The target was a peptidylprolyl isomerase from Alphaproteobacteria, or possibly one domain of it.

Target sequence: MKARFQTECGEFEIRLFLKEAPRTAGYFRDLISKGALDGSFFFRIVGSENASMRKENPIEVIQGGLREEDAQPVAPIAHEPTSQTGLSHKKWTLSTARHGAGETFGSFFICMRDEPELDYGGKRHPDGLGFAAFGEVVSGFETVNRIYERREAEEFLKNQIVITRCALV

Starting minibinder: ESKYEKKAKDLISEMLEILQLLAGSKNKKGMSPAKKLKLQIQFKKKAKEAEKEIAKIKDPAVRKALEEALEEVIKMAELLFGGI

The two are predicted to dock like this:
Amino acid sequence: MKARFQTECGEFEIRLFLKEAPRTAGYFRDLISKGALDGSFFFRIVGSENASMRKENPIEVIQGGLREEDAQPVAPIAHEPTSQTGLSHKKWTLSTARHGAGETFGSFFICMRDEPELDYGGKRHPDGLGFAAFGEVVSGFETVNRIYERREAEEFLKNQIVITRCALV
Amino acid sequence: ESKYEKKAKDLISEMLEILQLLAGSKNKKGMSPAKKLKLQIQFKKKAKEAEKEIAKIKDPAVRKALEEALEEVIKMAELLFGGI
């Protein structure tokens, strides 16, 4: 199952891994089907030159979707670690931001490089459970690169990038 | 304790206060996006200042302990600000 993002930088498409990560991919599928990501933003971009204060286990991602203050209350979903799903955080992988295990709030990120420290047993999250990968970019890679090139001196964008529409295709 | 050690501890304490403000709004209608951004910018400024003060500490054991404390507060902030 695929979803198409229309952004001010162009369009790209993702595949949702509904077989491998049914809870996490299903959660984002349901958000997309309700139009919940329409009018949301890419609001944070982390690159090597702006990976601001943290020296250990830096990441390179673009992050978008719902911010926690905009998320509707949602029951936690059981965490789907990469050790369970067989997925891994490679360049172009979509994964969900979280606080505790399963505490997603509708924010996703796209890996701009291989990020093994986001997998189960990795060191990015202090609980060692990693992040729940749920999809990958399958077309419009040049659009995703254009979004990444909009990174600023700070990780959180002053000039956020609007997602005008996100729909299942 | 040196003046650099005291200032670094004060900056780290102020950074923790910012995190407490942000965490207190987590599960309720929170502060505005503009206020969150302002606090995140203040947090980063304090982190940079703390790093500079820690670098001036002569005792390597004290310097290392404060470097580790600073890094832990930064890790907490990144998860709180963005969930990653």
């Amino acid at each position: 199952m695929k979803a198409r993002f229309q952004t001010e930088c162009g369009e790209f498409e993702i595949r949702l891994f509904l077989k491998e990560a049914p809870r996490t991919a299903g959660y984002f599928r349901d958000l997309i089907s309700k139009g919940a990501l329409d009018g949301s933003f890419f609001f944070r971009i982390v690159g090597s030159e702006n990976a601001s204060m943290r020296k250990e286990n830096p990441i390179e991602v673009i992050q978008g979707g719902l911010r926690e203050e905009d998320a509707q209350p949602v029951a936690p979903i059981a965490h789907e670690p990469t050790s369970q799903t067989g997925l891994s955080h490679k360049k172009w992988t979509l994964s969900t931001a979280r606080h505790g295990a399963g505490e997603t709030f509708g924010s996703f990120f796209i890996c701009m490089r291989d990020e093994p420290e986001l997998d189960y047993g990795g060191k990015r999250h202090p609980d060692g459970l990693g992040f729940a990968a749920f999809g990958e970019v399958v077309s419009g890679f040049e659009t995703v690169n254009r979004i990444y090139e909009r990174r600023e001196a700070e990780e959180f964008l002053k000039n956020q990038i609007v997602i005008t529409r996100c729909a299942l295709v | 304790e040196s003046k650099y050690e005291k200032k670094a501890k004060d900056l780290i304490s102020e950074m923790l206060e910012i995190l407490q403000l942000l965490a207190g709004s987590k599960n309720k209608k929170g502060m505005s996006p503009a206020k969150k951004l302002k606090l995140q910018i203040q947090f980063k400024k304090k982190a940079k200042e703390a790093e500079k003060e820690i670098a001036k500490i002569k005792d390597p054991a004290v310097r290392k302990a404060l470097e580790e404390a600073l890094e832990e507060v930064i890790k907490m902030a990144e998860l709180l600000f963005g969930g990653i």

Every structure and binding outcome here was predicted by computer, not measured.

We began with P33F. The binder's Pro33, in helix 2, only grazed the target's Glu69. The variant looked like a worse predicted binder than its parent, the best design so far. The model could not place it reliably, so we had no contacts to explain why.

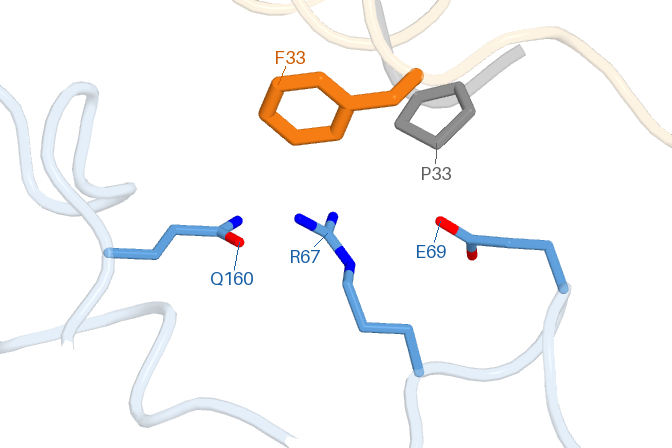
P33F overlaid on the parent's pose near Arg67, Glu69 and Gln160, with the old side chain gray, the new one orange and target residues blue. Dashes in these pictures mark polar contacts in a single prediction; the text follows the consensus of the predictions, so the two can differ.

Next came E71Y, in helix 3. Glu71 hydrogen-bonded to the target's backbone at Lys55 and Glu56, despite sharing the latter's charge. Predicted binding deteriorated. The pose was uncertain, but tyrosine may have been unable to reproduce those bonds.

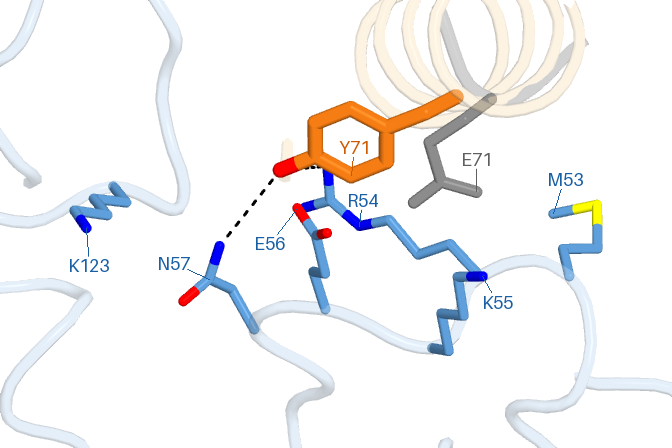
E71Y beside the target's Arg54, Lys55 and Glu56.

We then had K26W, E51N and F81A together. Lys26, in helix 1, lay against the target's Glu68, Glu51 paired with its Lys55, and Phe81 rested on its Phe156. The combination compromised predicted affinity and gave no dependable pose. Losing a salt bridge or an aromatic contact could have mattered, but we could not separate the three.

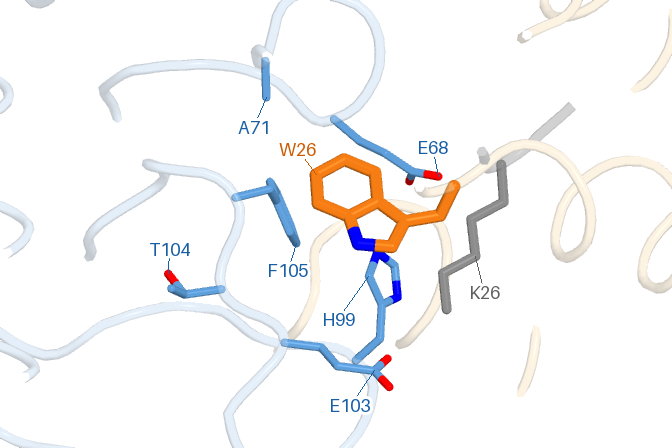
K26W near the target's Glu68, His99 and Phe105.

Another variant combined K26Q, K36E and I84V. The two lysines met the target's Glu68 and Glu69, respectively, while the terminal Ile84 nestled among its Ile59, Phe109, Leu118 and Phe131. The predicted grip loosened, and the placement was unreliable. One suspect was the charge reversal at 36, which would turn attraction to Glu69 into repulsion.

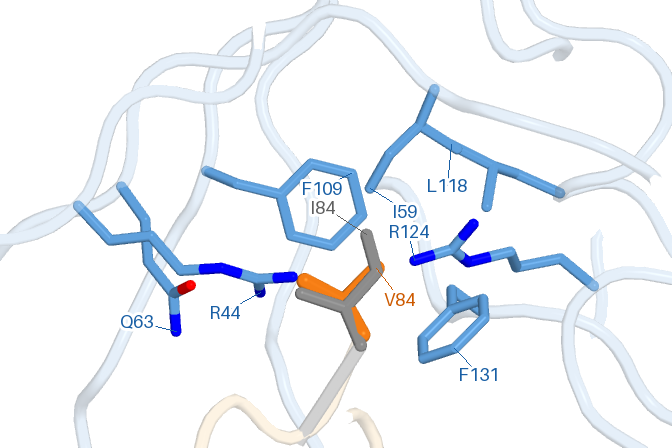
I84V among the target's Ile59, Phe109, Leu118 and Phe131.

K36E appeared again with A47F and L80V. Lys36 formed a salt bridge with the target's Glu69, Ala47 touched its Met53, and Leu80 skimmed its His99. This variant looked like a weaker binder in the prediction, again without a trustworthy pose. The shared reversal remained suspect, although a bulky ring at 47 might also have crowded Met53.

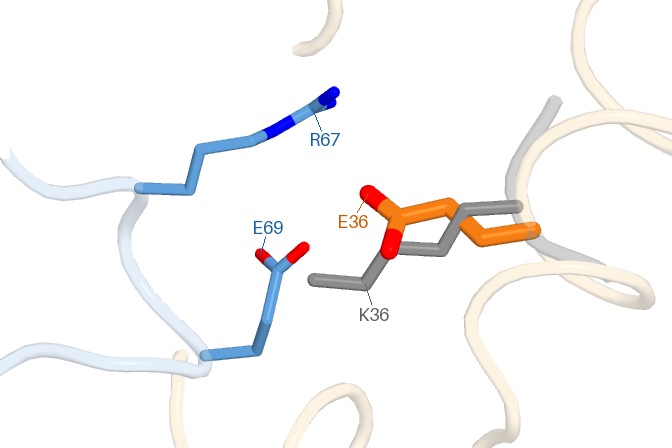
K36E overlaid on the parent's pose near the target's Arg67 and Glu69.

K75Y replaced a helix 3 lysine that lay along the target's Arg54 and formed a salt bridge with its Glu56. Modelled binding deteriorated. No clear pose emerged, but a neutral ring could not have kept that charge pair.

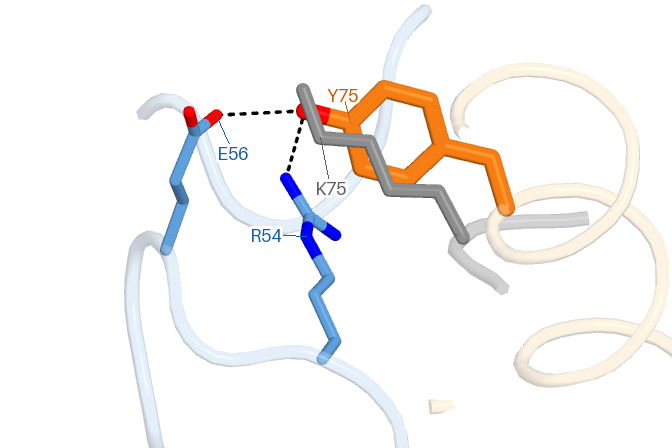
K75Y beside the target's Arg54 and Glu56.

Then came A47G, E71L and E78M. Ala47 touched the target's Met53, Glu71 bonded to its backbone, and Glu78 made salt bridges with its Arg54 and Arg124. Together they severely compromised predicted affinity, leaving the pose unresolved. Plausibly, two greasy side chains were poor partners for this polar surface, and glycine may also have destabilized helix 2.

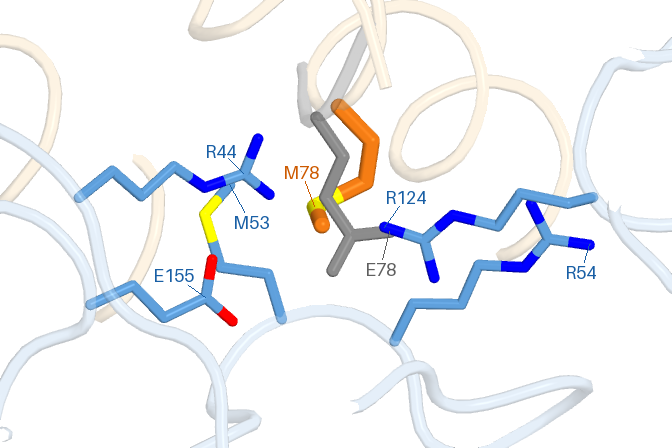
E78M near the target's Arg44, Arg54, Arg124 and Glu155.

K44R was a conservative substitution in helix 2, where Lys44 leaned on the target's Met53 and Glu154 and paired with the latter's charge. The computed grip loosened. Arginine kept the salt bridge and the Met53 contact but no longer packed against Glu154. Perhaps its broader tip fitted less well.

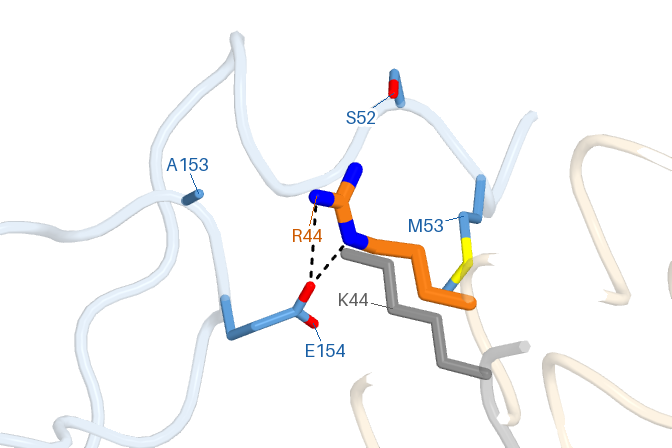
K44R beside the target's Met53 and Glu154.

One turn away was Q40Y. Gln40 rested against the target's Phe156. This variant looked like a far better predicted binder than the parent. Tyrosine kept that contact, reached Met53 and hydrogen-bonded to Glu155, while the binder's Pro33 gained contact with Arg67. A ring with a polar tip probably suited this meeting of hydrophobic and acidic residues. Q40Y was carried forward in the new parent.

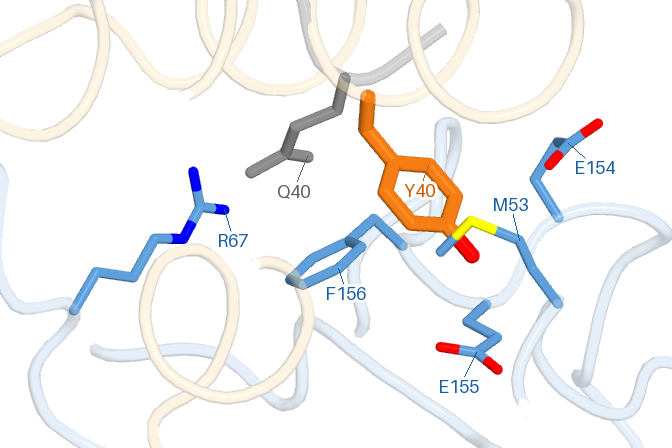
Q40Y with the target's Met53, Glu154, Glu155 and Phe156.

On that background we saw I84V alone. Ile84 filled the target's hydrophobic pocket, and its backbone bonded to Arg44 and Arg124. Predicted binding remained comparable. Valine lost Leu118 but retained Ile59, Phe109, Phe131 and both backbone bonds, so the extra carbon seemed dispensable. The parent stayed unchanged.

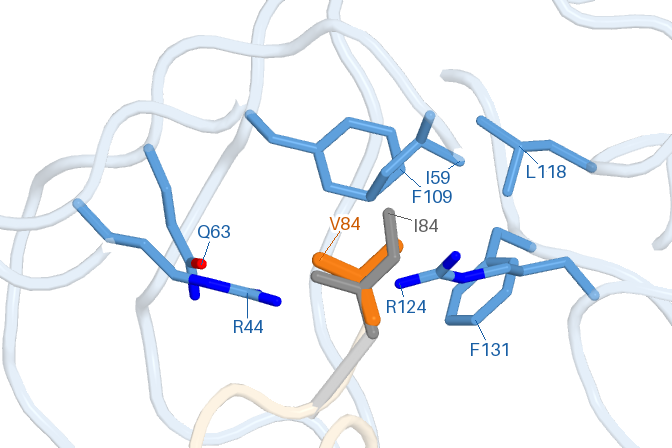
I84V with the target's Arg44, Ile59, Phe109, Leu118, Arg124 and Phe131.

I84V was then joined by E71Q and K75M. Ile84 sat in its pocket, while Glu71 and Lys75 both engaged the target's Glu56. The trio compromised modelled affinity. Gln71 kept only the backbone bond to Lys55, Met75 touched Arg54 and Pro126 with no salt bridge, and Ala47 left Met53. Since Val84 alone had been tolerated, letting go of Glu56 was the likelier cause.

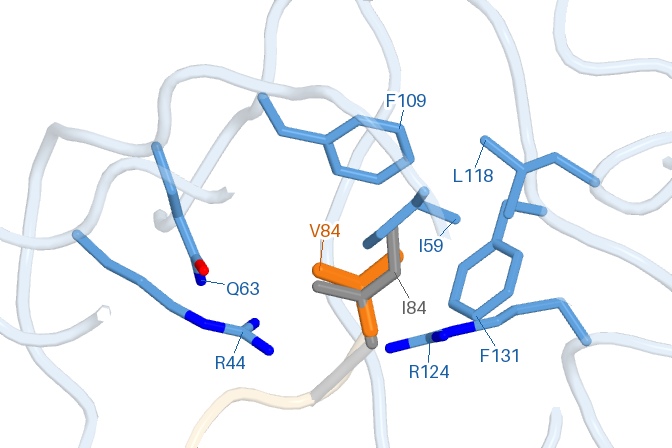
I84V amid the target's Ile59, Phe109, Leu118 and Phe131.

E71Y returned on the Tyr40 parent, again replacing the glutamate that bonded to the target's backbone at Lys55 and Glu56. The predicted grip loosened. This time we could see the ring lying on Arg54 and Glu56, with those hydrogen bonds gone and the binder's Lys75 parted from Glu56. Packing apparently did not compensate for the polar network.

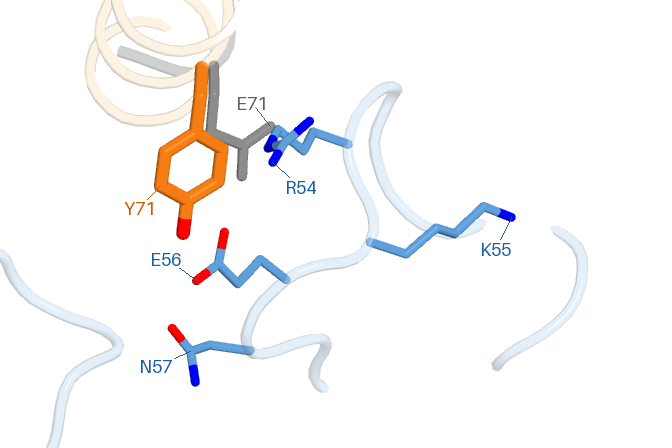
E71Y against the target's Arg54, Lys55 and Glu56.

The next variant carried P33F, E78D and I84V. Pro33 now touched the target's Arg67, Glu78 engaged its Ser52, Arg54 and Arg124, and Ile84 occupied the pocket. It looked like a better binder than the parent in the model. Phe33 spread across the target's Phe43, Arg67, Glu69, Phe156 and Gln160. Asp78 lost Ser52 but added a salt bridge to Arg44, and Val84 again gave up Leu118.

Either the broad aromatic contact or the extra charge pair might have helped. Remember that P33F alone had hurt the starting design's prediction, so its effect seemed to depend on the surrounding sequence. All three substitutions were kept.

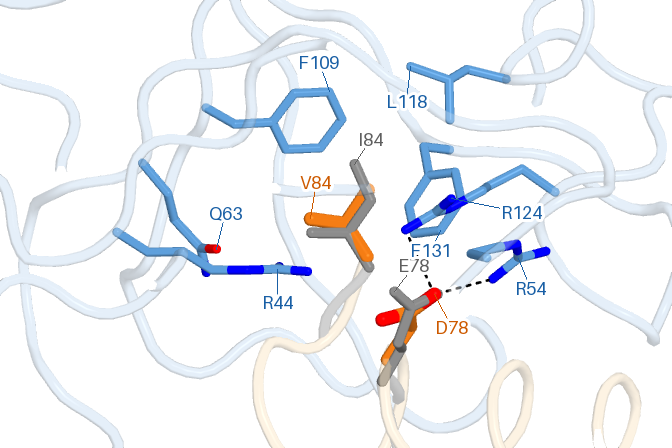
I84V and E78D with the target's Arg44, Arg54, Phe109, Arg124 and Phe131.

K75M was then tested alone, removing the lysine that lay on the target's Arg54 and paired with its Glu56. Predicted binding deteriorated. Methionine touched Arg54 and Pro126, but the salt bridge vanished, as did Glu71's bond to the Lys55 backbone. As with tyrosine here, the missing positive charge was a likely cause.

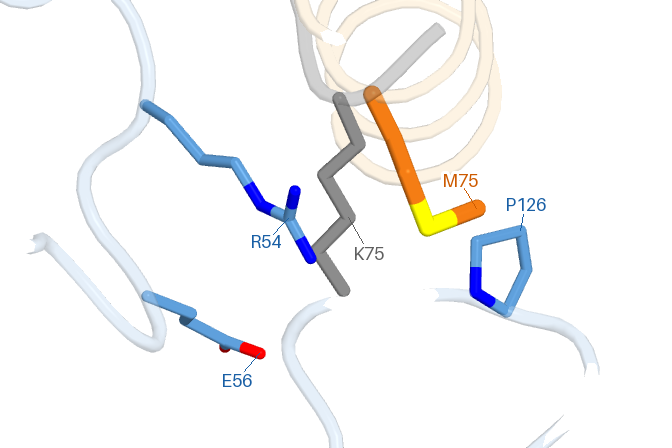
K75M near the target's Arg54, Glu56 and Pro126.

We moved to M31H, K44V and V73A. Met31, in a loop, brushed the target's Glu69, Lys44 paired with its Glu154, and Val73 had no lasting partner. These substitutions left predicted affinity about the same. His31 and Ala73 added no contacts, Val44 hardly reached Glu154, and Tyr40 lost its bond to Glu155. The binder's Lys48 took over the Glu154 salt bridge, perhaps cushioning the loss. We kept the parent.

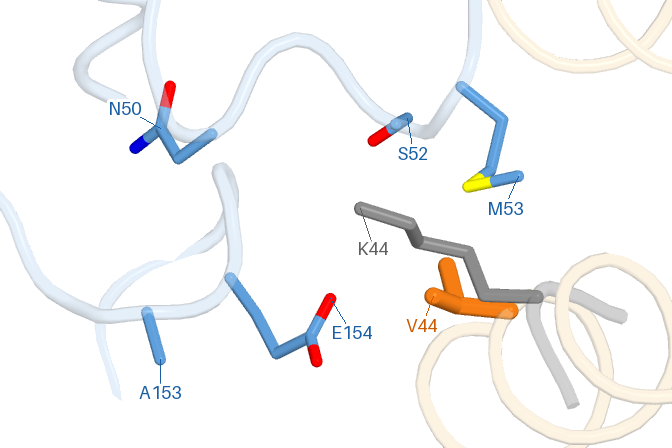
K44V near the target's Met53, Ala153 and Glu154.

K44V also came with M31F and L70F. Again Met31 brushed the target's Glu69 and Lys44 paired with its Glu154, while Leu70, in helix 3, made no consistent contact. The modelled grip tightened. Phe31 settled against Glu69, Phe70 and Ala47 met Met53, Lys48 again took Glu154, and Tyr40 bonded to the backbone of Glu155. Because the previous variant shared K44V, the new rings were the likelier contributors, though neither was tested alone. This became the parent.

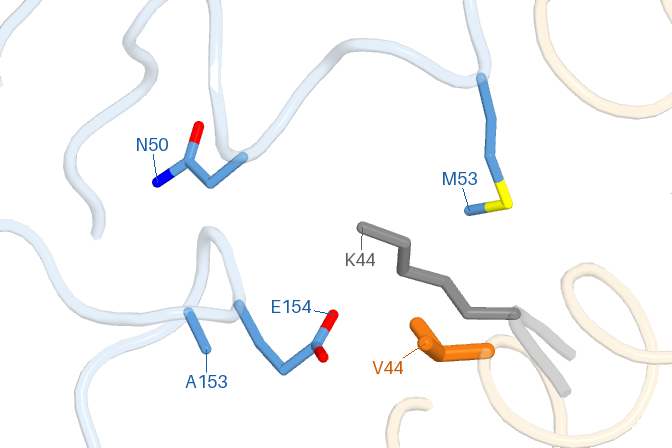
K44V beside the target's Asn50, Met53 and Glu154.

Then we had S32Y, Y40V and V44P. Ser32 lay just within reach of the target's Glu69, Tyr40 contacted its Glu154, Glu155 and Phe156, and Val44 grazed its Met53 and Glu154. The variant looked like a far worse predicted binder, with no credible pose. Valine could hardly have matched tyrosine's reach, and proline probably disrupted helix 2, but the effects could not be separated.

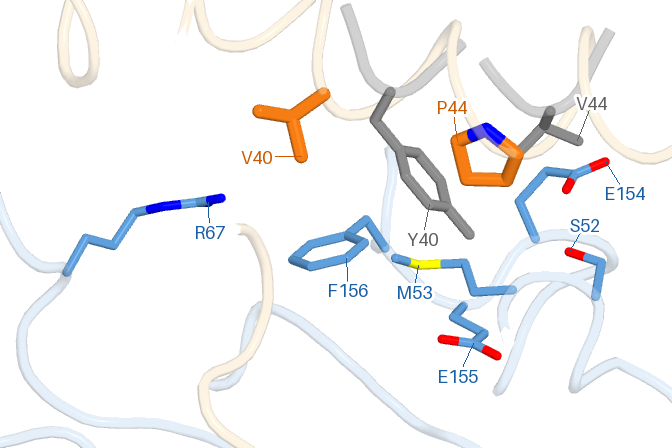
Y40V and V44P near the target's Met53, Glu154, Glu155 and Phe156.

The best design overall therefore carried M31F, P33F, Q40Y, K44V, L70F, E78D and I84V. It was predicted to bind far better than the starting design, with a confidently modelled interface.

Final sequence: ESKYEKKAKDLISEMLEILQLLAGSKNKKGFSFAKKLKLYIQFVKKAKEAEKEIAKIKDPAVRKALEEAFEEVIKMADLLFGGV

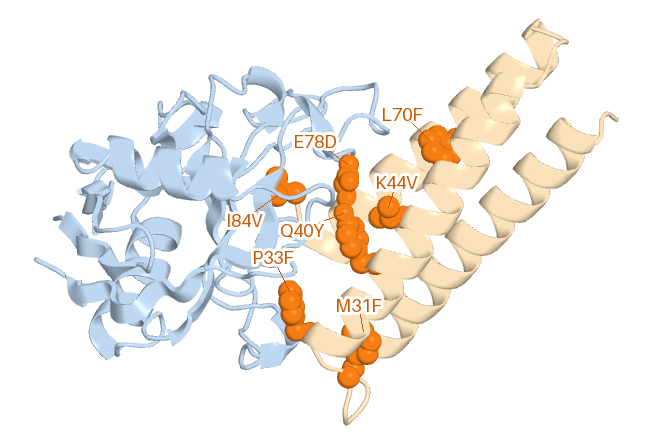
The final complex, with the target pale blue, the binder pale orange and side chains that differ from the start as orange spheres.

So what did this target want? The predictions favored aromatic residues around its Phe156 and Met53. The clearest case was the binder's Tyr40, offering both a ring and a hydrogen bond. Phenylalanines at 33 and 70, and at 31 beside Glu69, belonged to improved combinations, while Phe81 stayed against Phe156. At the binder's tail, either isoleucine or valine at 84 suited the hydrophobic pocket, with backbone bonds from residues 82 to 84 holding it in place.

Elsewhere the predictions favored polar partners: glutamate at 71 for the target's backbone at Lys55 and Glu56, lysine at 75 for Glu56, and an acid at 78 for Arg54 and Arg124. Lysines at 26 and 36 faced Glu68 and Glu69, and one at 44 or 48 served Glu154. The predictions argued against tyrosine at 71, neutral replacements at 75 and arginine at 44. Less certainly, since these came only in combinations, they also discouraged an acid at 36, a nonpolar residue at 78, a small one at 40 and proline in the middle of helix 2.